# Side-chain substitutions in a minibinder for ribonuclease HII

The target, ribonuclease HII from Deinococci: MAEGPLEAPFWRKGLLVAGLDEAGRGAWAGPIVVGAVVLPPGEYPFRDSKLLSPKARERLAEKVKEVALAFALGVAEAAEVDRLGVLKATLLAAERALLSLPLAPEALVTDYLPLPTPLPLLSPPKADEKSPTVAAASILAKVHRDRIMDELDRLYPGYGFARHKGYGTQEHQEALLALGPSPVHRKRFAPVAQAPLRFPEAP

The starting binder, an 83-residue helical protein: MSEFEKALEEAIKAMEEAFGEPLSPSTIDWMAGLKNKSIETLERLLDAQEELAEYEDPDSIQGKANKAKIALTKAALKEKRKQ

Folding the sequences together gives this model.
């Protein structure tokens, strides 16, 4: 039966369902963050996080924390993305999020992520549009990652991390040309790998 | 070794083949832990796994993995019902 939210068949069976989604997969700098959320059966206003204003997203993240039975975040740092590649780093962050949950989920819903799990798994494309639980995870992942990128902007000024969140904008490309890669850049991504190395210049 | 332990080894191998990577220790621990679940819990899990199989491409990564999960859950149930 395909009626209702994606996780409804699991909810009908009385299973605790965790939804997972990531933020930062395509960024040139900073971590990949995976959110994991367990919601009781119900109706929720959670929707695709990239369609929300930053303020609206933060309000919904607080609502997620209020109504969720459990939530957690997992992080894979830029160096881990370089070492493992994006898919494996995303899977590592997902595993970290799942291990951090205070409840043991009994089924999983993910957005097109081939998670090696013993649990029943639904992982269709665009799961965040079909699952309030995946959408809730997306909201938490994005809010948390944006806060990390704000902190990285303070630690590594001049790249624009607070504005572009590490993604490949014109501003980011120009900063890479001027400053070279920072320690939080994903050095195996082509635009980063092609940037010149920079040394401090004497006045 | 028990029938469950044999099924566990077979399920690990099948899942590793489907995903192309070794399974994490936490995943293996979850799978081994099925022998400790109640009959009711295992029956609910099996019901969910079999419902997914009705819709999955059996040759996909998830379909191959789910076939292994079903076999393992059935082995756990068989062992619990002997006790």
């Amino acid at each position: 039966m395909a009626e209702g939210p994606l996780e409804a068949p699991f909810w009908r069976k009385g299973l605790l369902v965790a939804g997972l989604d990531e933020a930062g997969r395509g960024a040139w700098a900073g971590p990949i963050v995976v959110g994991a959320v367990v919601l009781p059966p119900g109706e929720y206003p959670f929707r695709d996080s990239k369609l929300l204003s930053p303020k609206a997203r933060e309000r919904l993240a607080e609502k997620v924390k209020e109504v969720a039975l459990a939530f957690a975040l997992g992080v894979a740092e830029a160096a881990e993305v370089d070492r493992l590649g994006v898919l494996k780093a995303t899977l590592l962050a997902a595993e970290r999020a799942l291990l951090s949950l205070p409840l043991a989920p009994e089924a999983l819903v993910t957005d097109y992520l081939p998670l090696p799990t013993p649990l029943p798994l639904l992982s269709p494309p665009k799961a965040d549009e079909k699952s309030p639980t995946v959408a809730a995870a997306s909201i938490l992942a994005k809010v948390h990652r944006d806060r990390i990128m704000d902190e990285l902007d303070r630690l590594y000024p001049g790249y624009g991390f607070a504005r572009h969140k590490g993604y490949g904008t014109q501003e980011h490309q120009e900063a890479l040309l001027a400053l070279g890669p920072s320690p939080v850049h994903r050095k195996r991504f082509a635009p980063v790998a092609q940037a010149p190395l920079r040394f401090p210049e004497a006045p | 070794m028990s029938e469950f332990e044999k099924a566990l080894e077979e399920a690990i191998k099948a899942m590793e083949e489907a995903f192309g990577e070794p399974l994490s220790p936490s995943t293996i621990d979850w799978m081994a832990g099925l022998k400790n679940k109640s009959i009711e819990t295992l029956e609910r899990l099996l019901d969910a796994q079999e419902e997914l199989a009705e819709y999955e491409d059996p040759d996909s990564i998830q379909g191959k993995a789910n076939k292994a999960k079903i076999a393992l859950t059935k082995a756990a149930l068989k062992e619990k019902r002997k006790q």

The site centers on a proline-rich target loop, P114 to L122, which offers nonpolar side chains and exposed backbone groups. Around it lie the target's F10, K13, L15, K88, E95 and E106.

All structures and outcomes here are computed rather than measured. Each variant carries one substitution in the binder and is compared with the working design, the best sequence up to that point.

## 1. E56->M

The E56->M variant is predicted to be less able to bind the target. E56, in a binder loop, only grazes target L121. Methionine might seem a better partner for leucine, but the variant cannot be placed reliably on the target, and so slight a contact does not explain why.

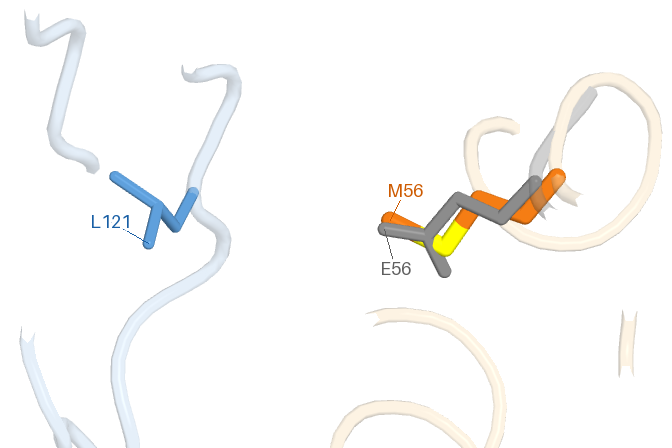
E56->M near target L121, with the old side chain gray, the new one orange and target residues blue. The close-ups each come from a single predicted structure, whose polar contacts are dashed; the text follows the consensus of the predictions, so the two can differ.

## 2. E56->K

Should E56->K be adopted, the target is expected to be held more weakly. Reversing the charge beside target L121 also leaves the binding geometry uncertain. Both replacements remove a negative charge, which may matter in a way the contacts do not reveal. E56 stays.

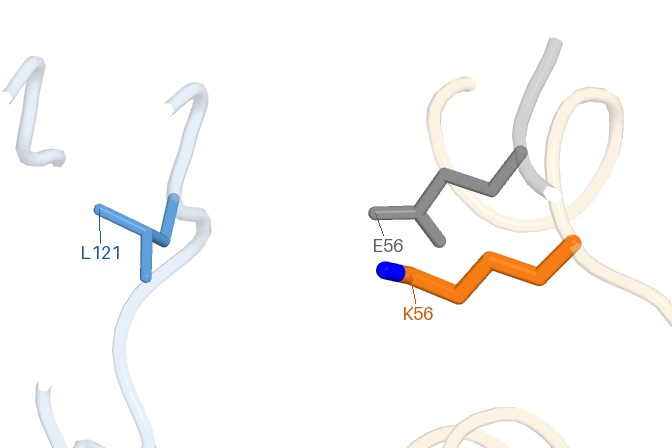
E56->K near target L121.

## 3. L52->F

With L52->F, the binder underperforms the working design in the prediction. L52, on helix 3, rests against target F10 and P120. Phenylalanine is also nonpolar, yet yields no dependable model of the complex. A flat, rigid ring may fit poorly here.

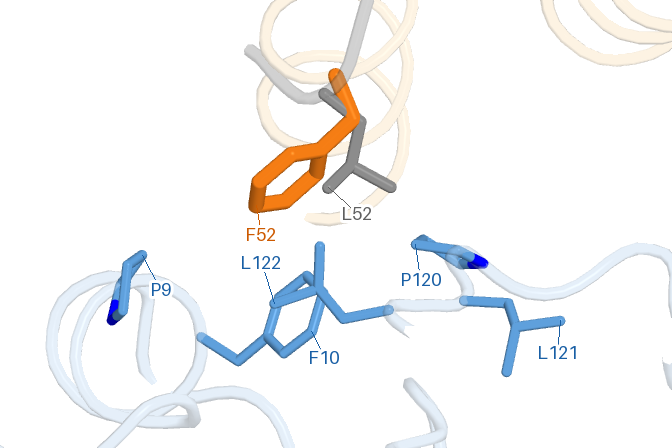
L52->F among target F10, P120, L121 and L122.

## 4. F19->Y

The sequence containing F19->Y is predicted to bind much more tightly. On helix 1, F19 lies against target P114, L115 and P116. Tyrosine keeps the P116 contact and adds a hydrogen bond to the backbone of target T117, plausibly through its hydroxyl.

The gain comes even though binder E21 loses its salt bridge to target K88, and binder S24 and S26 their hydrogen bonds to target E95. This variant becomes the working design.

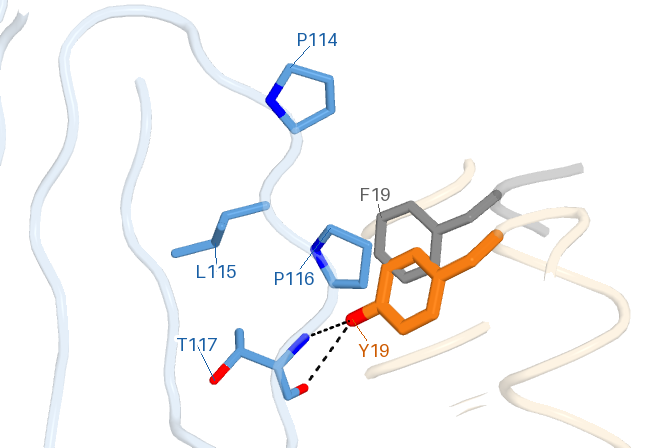
F19->Y beside target P114 to T117.

## 5. R44->G

Under R44->G, predicted affinity falls sharply. In the working design, R44 on helix 3 hydrogen-bonds to the backbone of target K13. Glycine loses that bond, barely reaches target K13 and L15, and may also loosen the helix. R44 is retained.

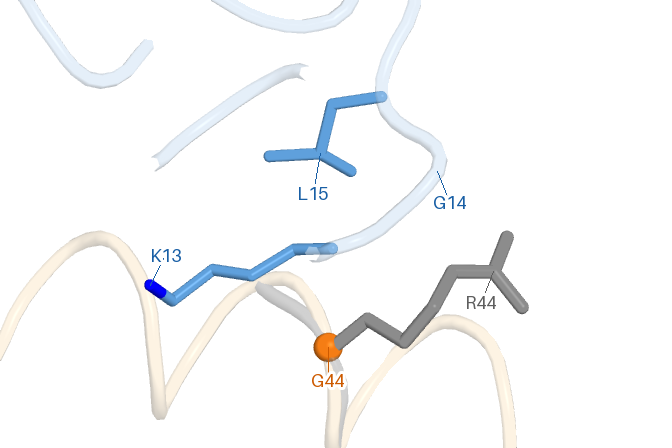
R44->G near target K13, G14 and L15.

## 6. M31->S

For the M31->S variant, computed affinity declines steeply. M31, on helix 2, presses against target P118, which the short, polar serine scarcely touches. Binder Y19 also loses its hydrogen bond. Binder S24 and S26 regain theirs to target E95, and S26 meets target L99, but these peripheral gains apparently cannot replace the central contacts.

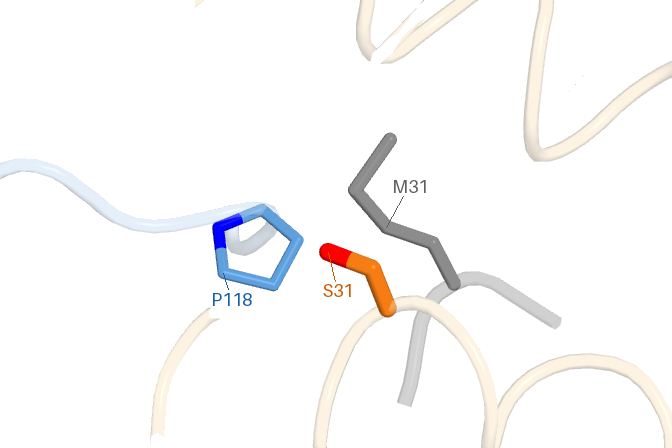
M31->S beside target P118.

## 7. M15->R

The M15->R variant is predicted to be far less able to bind. Binder M15, on helix 1, only brushes target T117 and P118, yet with arginine no reliable arrangement emerges. A bulky charged group may be hard to accommodate so close to this largely nonpolar loop.

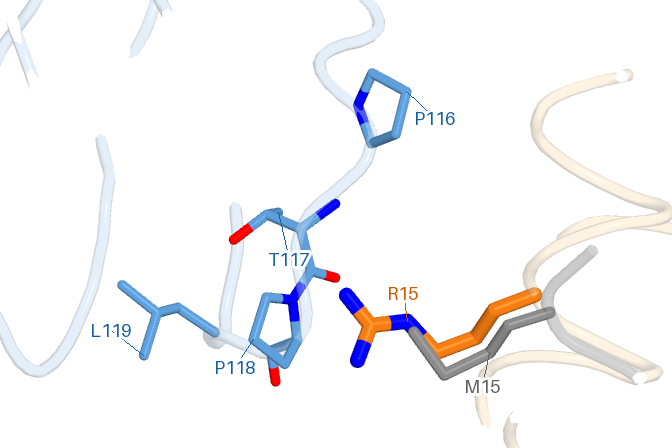
M15->R, laid onto the earlier design's pose, near target P116 to L119.

## 8. Y19->G

Should Y19->G be adopted, the target is expected to be held much more weakly. Glycine makes no lasting contact, giving up both the packing against target P116 and the bond to target T117. Binder K69 also loses its bond to the target L119 backbone. Binder M15 settles against target T117 and P118 and the E21 salt bridge returns, but these do not appear to compensate.

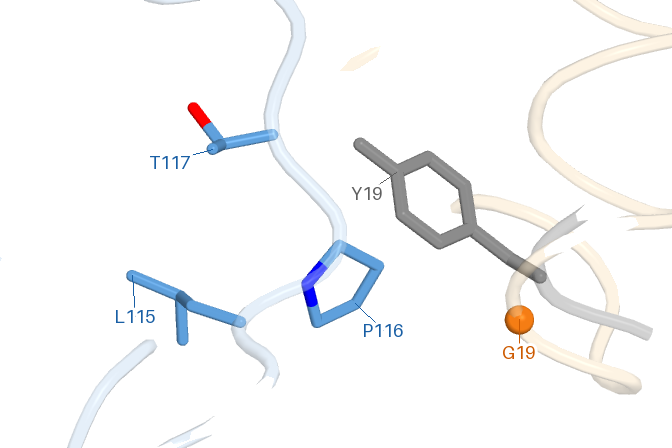
Y19->G beside target L115, P116 and T117.

## 9. K69->L

With K69->L, the modelled binder underperforms the working design. K69, on helix 4, lies against target P118 while hydrogen-bonding to the backbone of target T117 and L119. Leucine preserves the nonpolar contact but has no side-chain donor, which probably accounts for the decline. Binder Y19 also trades its hydrogen bond for contact with target L115.

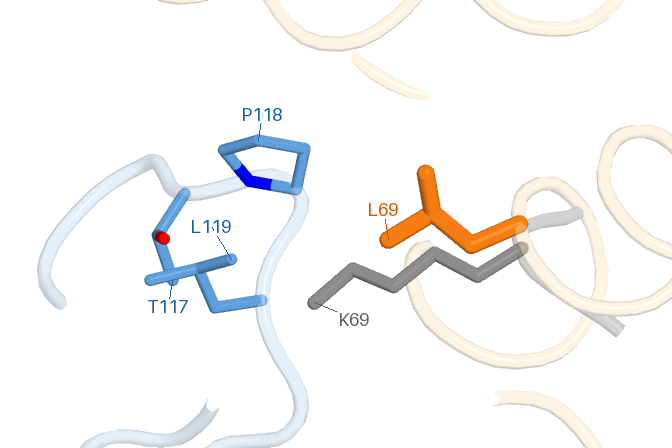
K69->L beside target T117, P118 and L119.

## 10. L52->H

The sequence containing L52->H is predicted to bind much more loosely. Here L52 nestles among target F10, P120 and L122. Histidine, like phenylalanine, leaves the complex without a trustworthy model. The patch seems to prefer leucine's shape to a ring, and polarity may add a further cost.

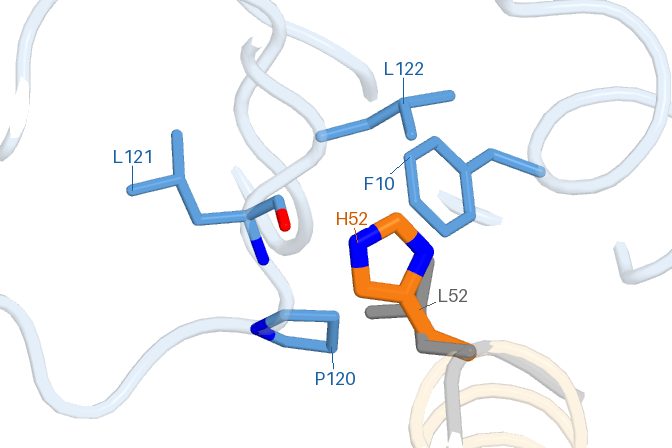
L52->H, laid onto the earlier design's pose, near target F10, P120 and L122.

## 11. W30->L

Under W30->L, predicted affinity goes up. W30, on helix 2, covers target P118 and L119, whereas leucine contacts only P118. Elsewhere, binder M15 meets target T117, binder Y19 meets target P114, and the E21 salt bridge re-forms. Y19 loses its hydrogen bond, and binder T27 its contact with target P118.

The smaller side chain may let the surrounding interface settle more favorably. L30 joins Y19 in the working design.

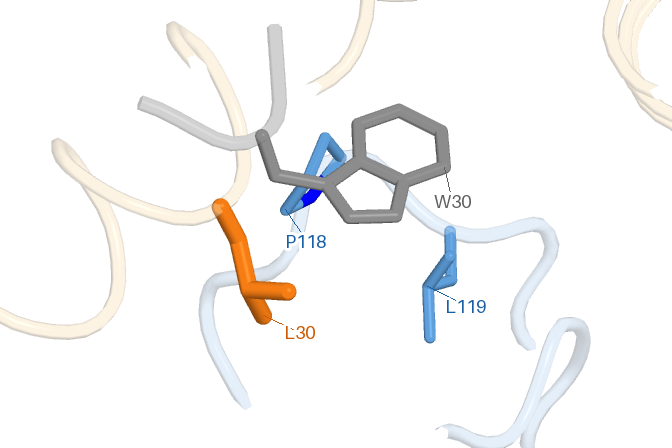
W30->L beside target P118 and L119.

## 12. K69->Q

For the K69->Q variant, computed affinity declines greatly. Glutamine still touches target P118 but, although it can donate hydrogen bonds, makes none to the backbone of target T117 or L119. Binder Q49 also loses its hold on target P118 and P120, and binder L45 its contact with target E106. Together with K69->L, this suggests that lysine's reach and charged tip both matter.

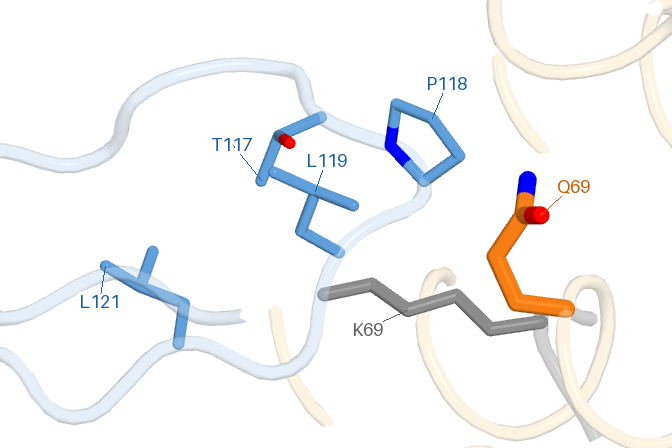
K69->Q near target T117, P118 and L119.

## 13. E51->S

The E51->S variant is predicted to be less able to bind. E51, on helix 3, forms a salt bridge with target K13. Serine is uncharged and hardly reaches the lysine, so the lost pairing is the likely cause. Binder T27 also loses its hydrogen bond to the target P116 backbone.

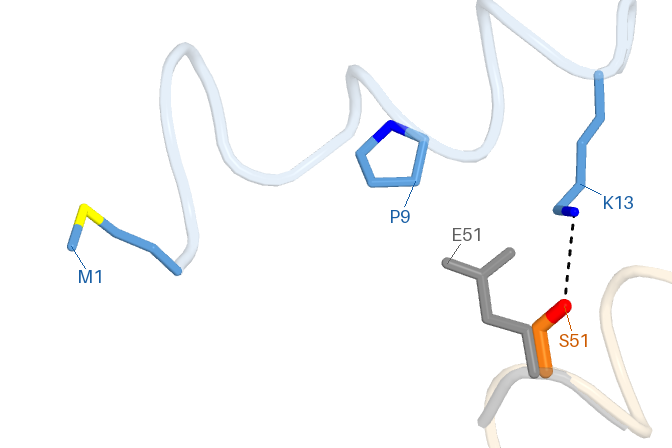
E51->S near target P9 and K13.

## 14. Y19->L

Should Y19->L be adopted, the target is expected to be held more weakly. Y19 now spans target P114, L115 and P116, while leucine reaches only P116. Binder T27 and K69 lose bonds to the backbone of target P116 and L119, respectively, though binder E21 lies closer against target K88. Tyrosine has no hydrogen bond in this working design, so its broad ring probably contributes in its own right.

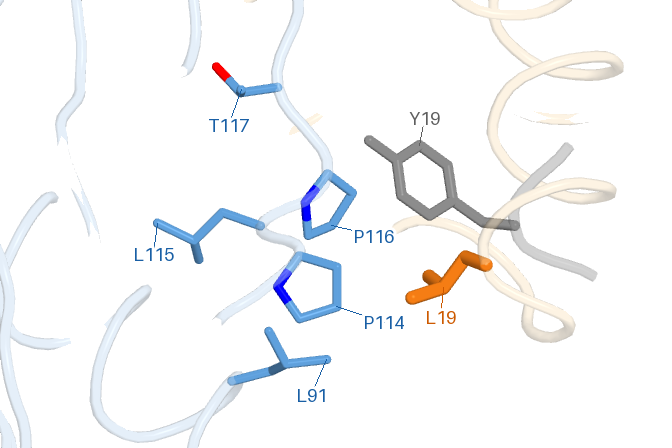
Y19->L beside target P114 to T117.

## 15. L45->M

With L45->M, the binder outperforms the working design in the prediction. L45, on helix 3, contacts target E106 and P120. Methionine keeps P120 and exchanges the charged E106 for nonpolar L119, plausibly a better match for its flexible, nonpolar chain. Binder T41 takes up contact with target E106, while binder T27 loses its backbone hydrogen bond. M45 is carried forward.

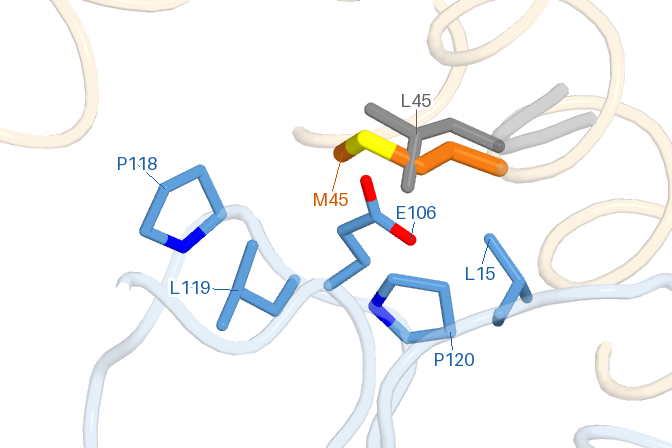
L45->M among target E106, L119 and P120.

## 16. E21->Q

The sequence containing E21->Q is predicted to bind about as tightly. E21, in a binder loop, forms a salt bridge with target K88, whereas neutral glutamine merely skims target K88 and L91. This bridge has come and gone in earlier variants and seems to contribute little. The working design keeps E21.

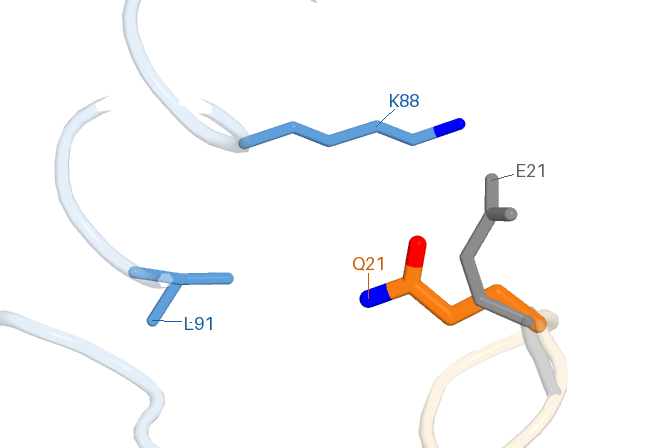
E21->Q near target K88 and L91.

## 17. L30->H

Under L30->H, predicted affinity holds roughly steady. L30 now touches target P118 and L119, and histidine retains only P118. Since leucine improved on tryptophan and histidine matches leucine, moderate size may matter more here than nonpolar character. L30 stays.

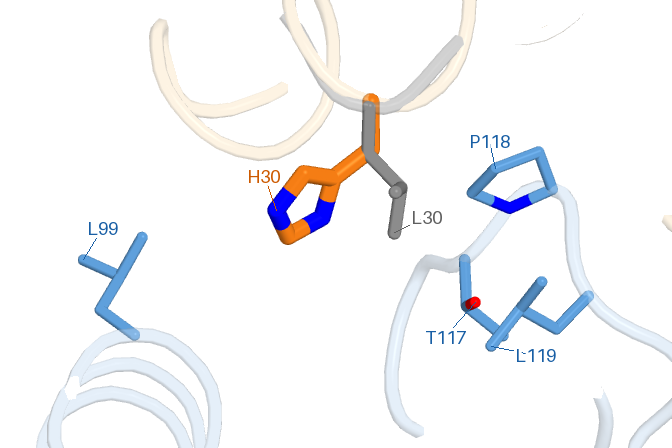
L30->H beside target P118 and L119.

## 18. R44->Y

For the R44->Y variant, computed affinity declines. R44 lies along target L15 and hydrogen-bonds to the backbone of target K13. Tyrosine rests against both residues but forms no such bond. As glycine also lost it, the bond appears to supply something that bulk alone does not. R44 is retained.

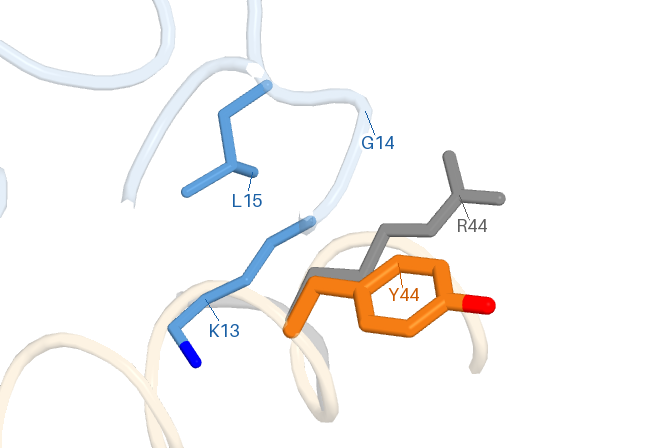
R44->Y near target K13, G14 and L15.

## The final design

The best design overall combines F19->Y, W30->L and L45->M. Its interface is modelled with confidence, and it is predicted to bind far better than the starting binder.

Its sequence: MSEFEKALEEAIKAMEEAYGEPLSPSTIDLMAGLKNKSIETLERMLDAQEELAEYEDPDSIQGKANKAKIALTKAALKEKRKQ

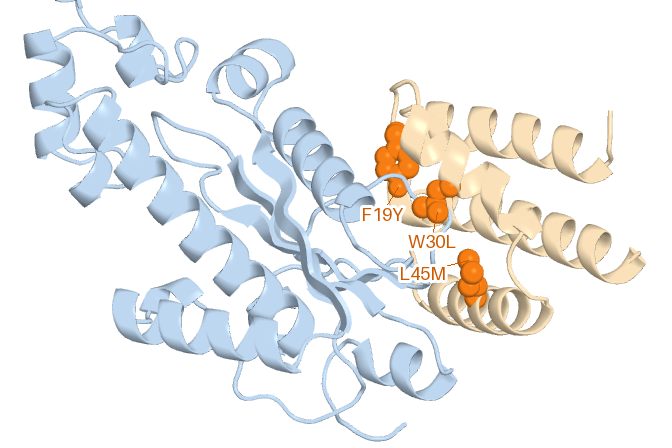
The final complex, with the target pale blue, the binder pale orange and the side chains that differ from the start as orange spheres.

## What this target wants from a binder

The predictions favor a binder that covers the target's proline-rich loop with well-fitted nonpolar groups and hydrogen-bonds to its backbone. Binder position 19 does best with tyrosine, whose ring meets target P114 and P116 and which, in the final model, bonds to the target L115 backbone. Methionines suit binder positions 15, 31 and 45, along target P116 to P120. Position 52 favors leucine against target F10 and P120, and position 30 a medium-sized residue such as leucine or histidine.

The favored polar anchors are binder K69 to the backbone of target T117 and L119, binder R44 to the backbone of target K13, and binder E51 to that lysine's side chain. Binder E56 is also worth keeping, for reasons that remain unclear. The pairings with target K88 and E95 appear more dispensable.

The predictions disfavor phenylalanine or histidine at binder position 52, arginine at 15, tryptophan at 30, smaller side chains at 19 or 31, and substitutions that give up the bonds made by R44, E51 or K69.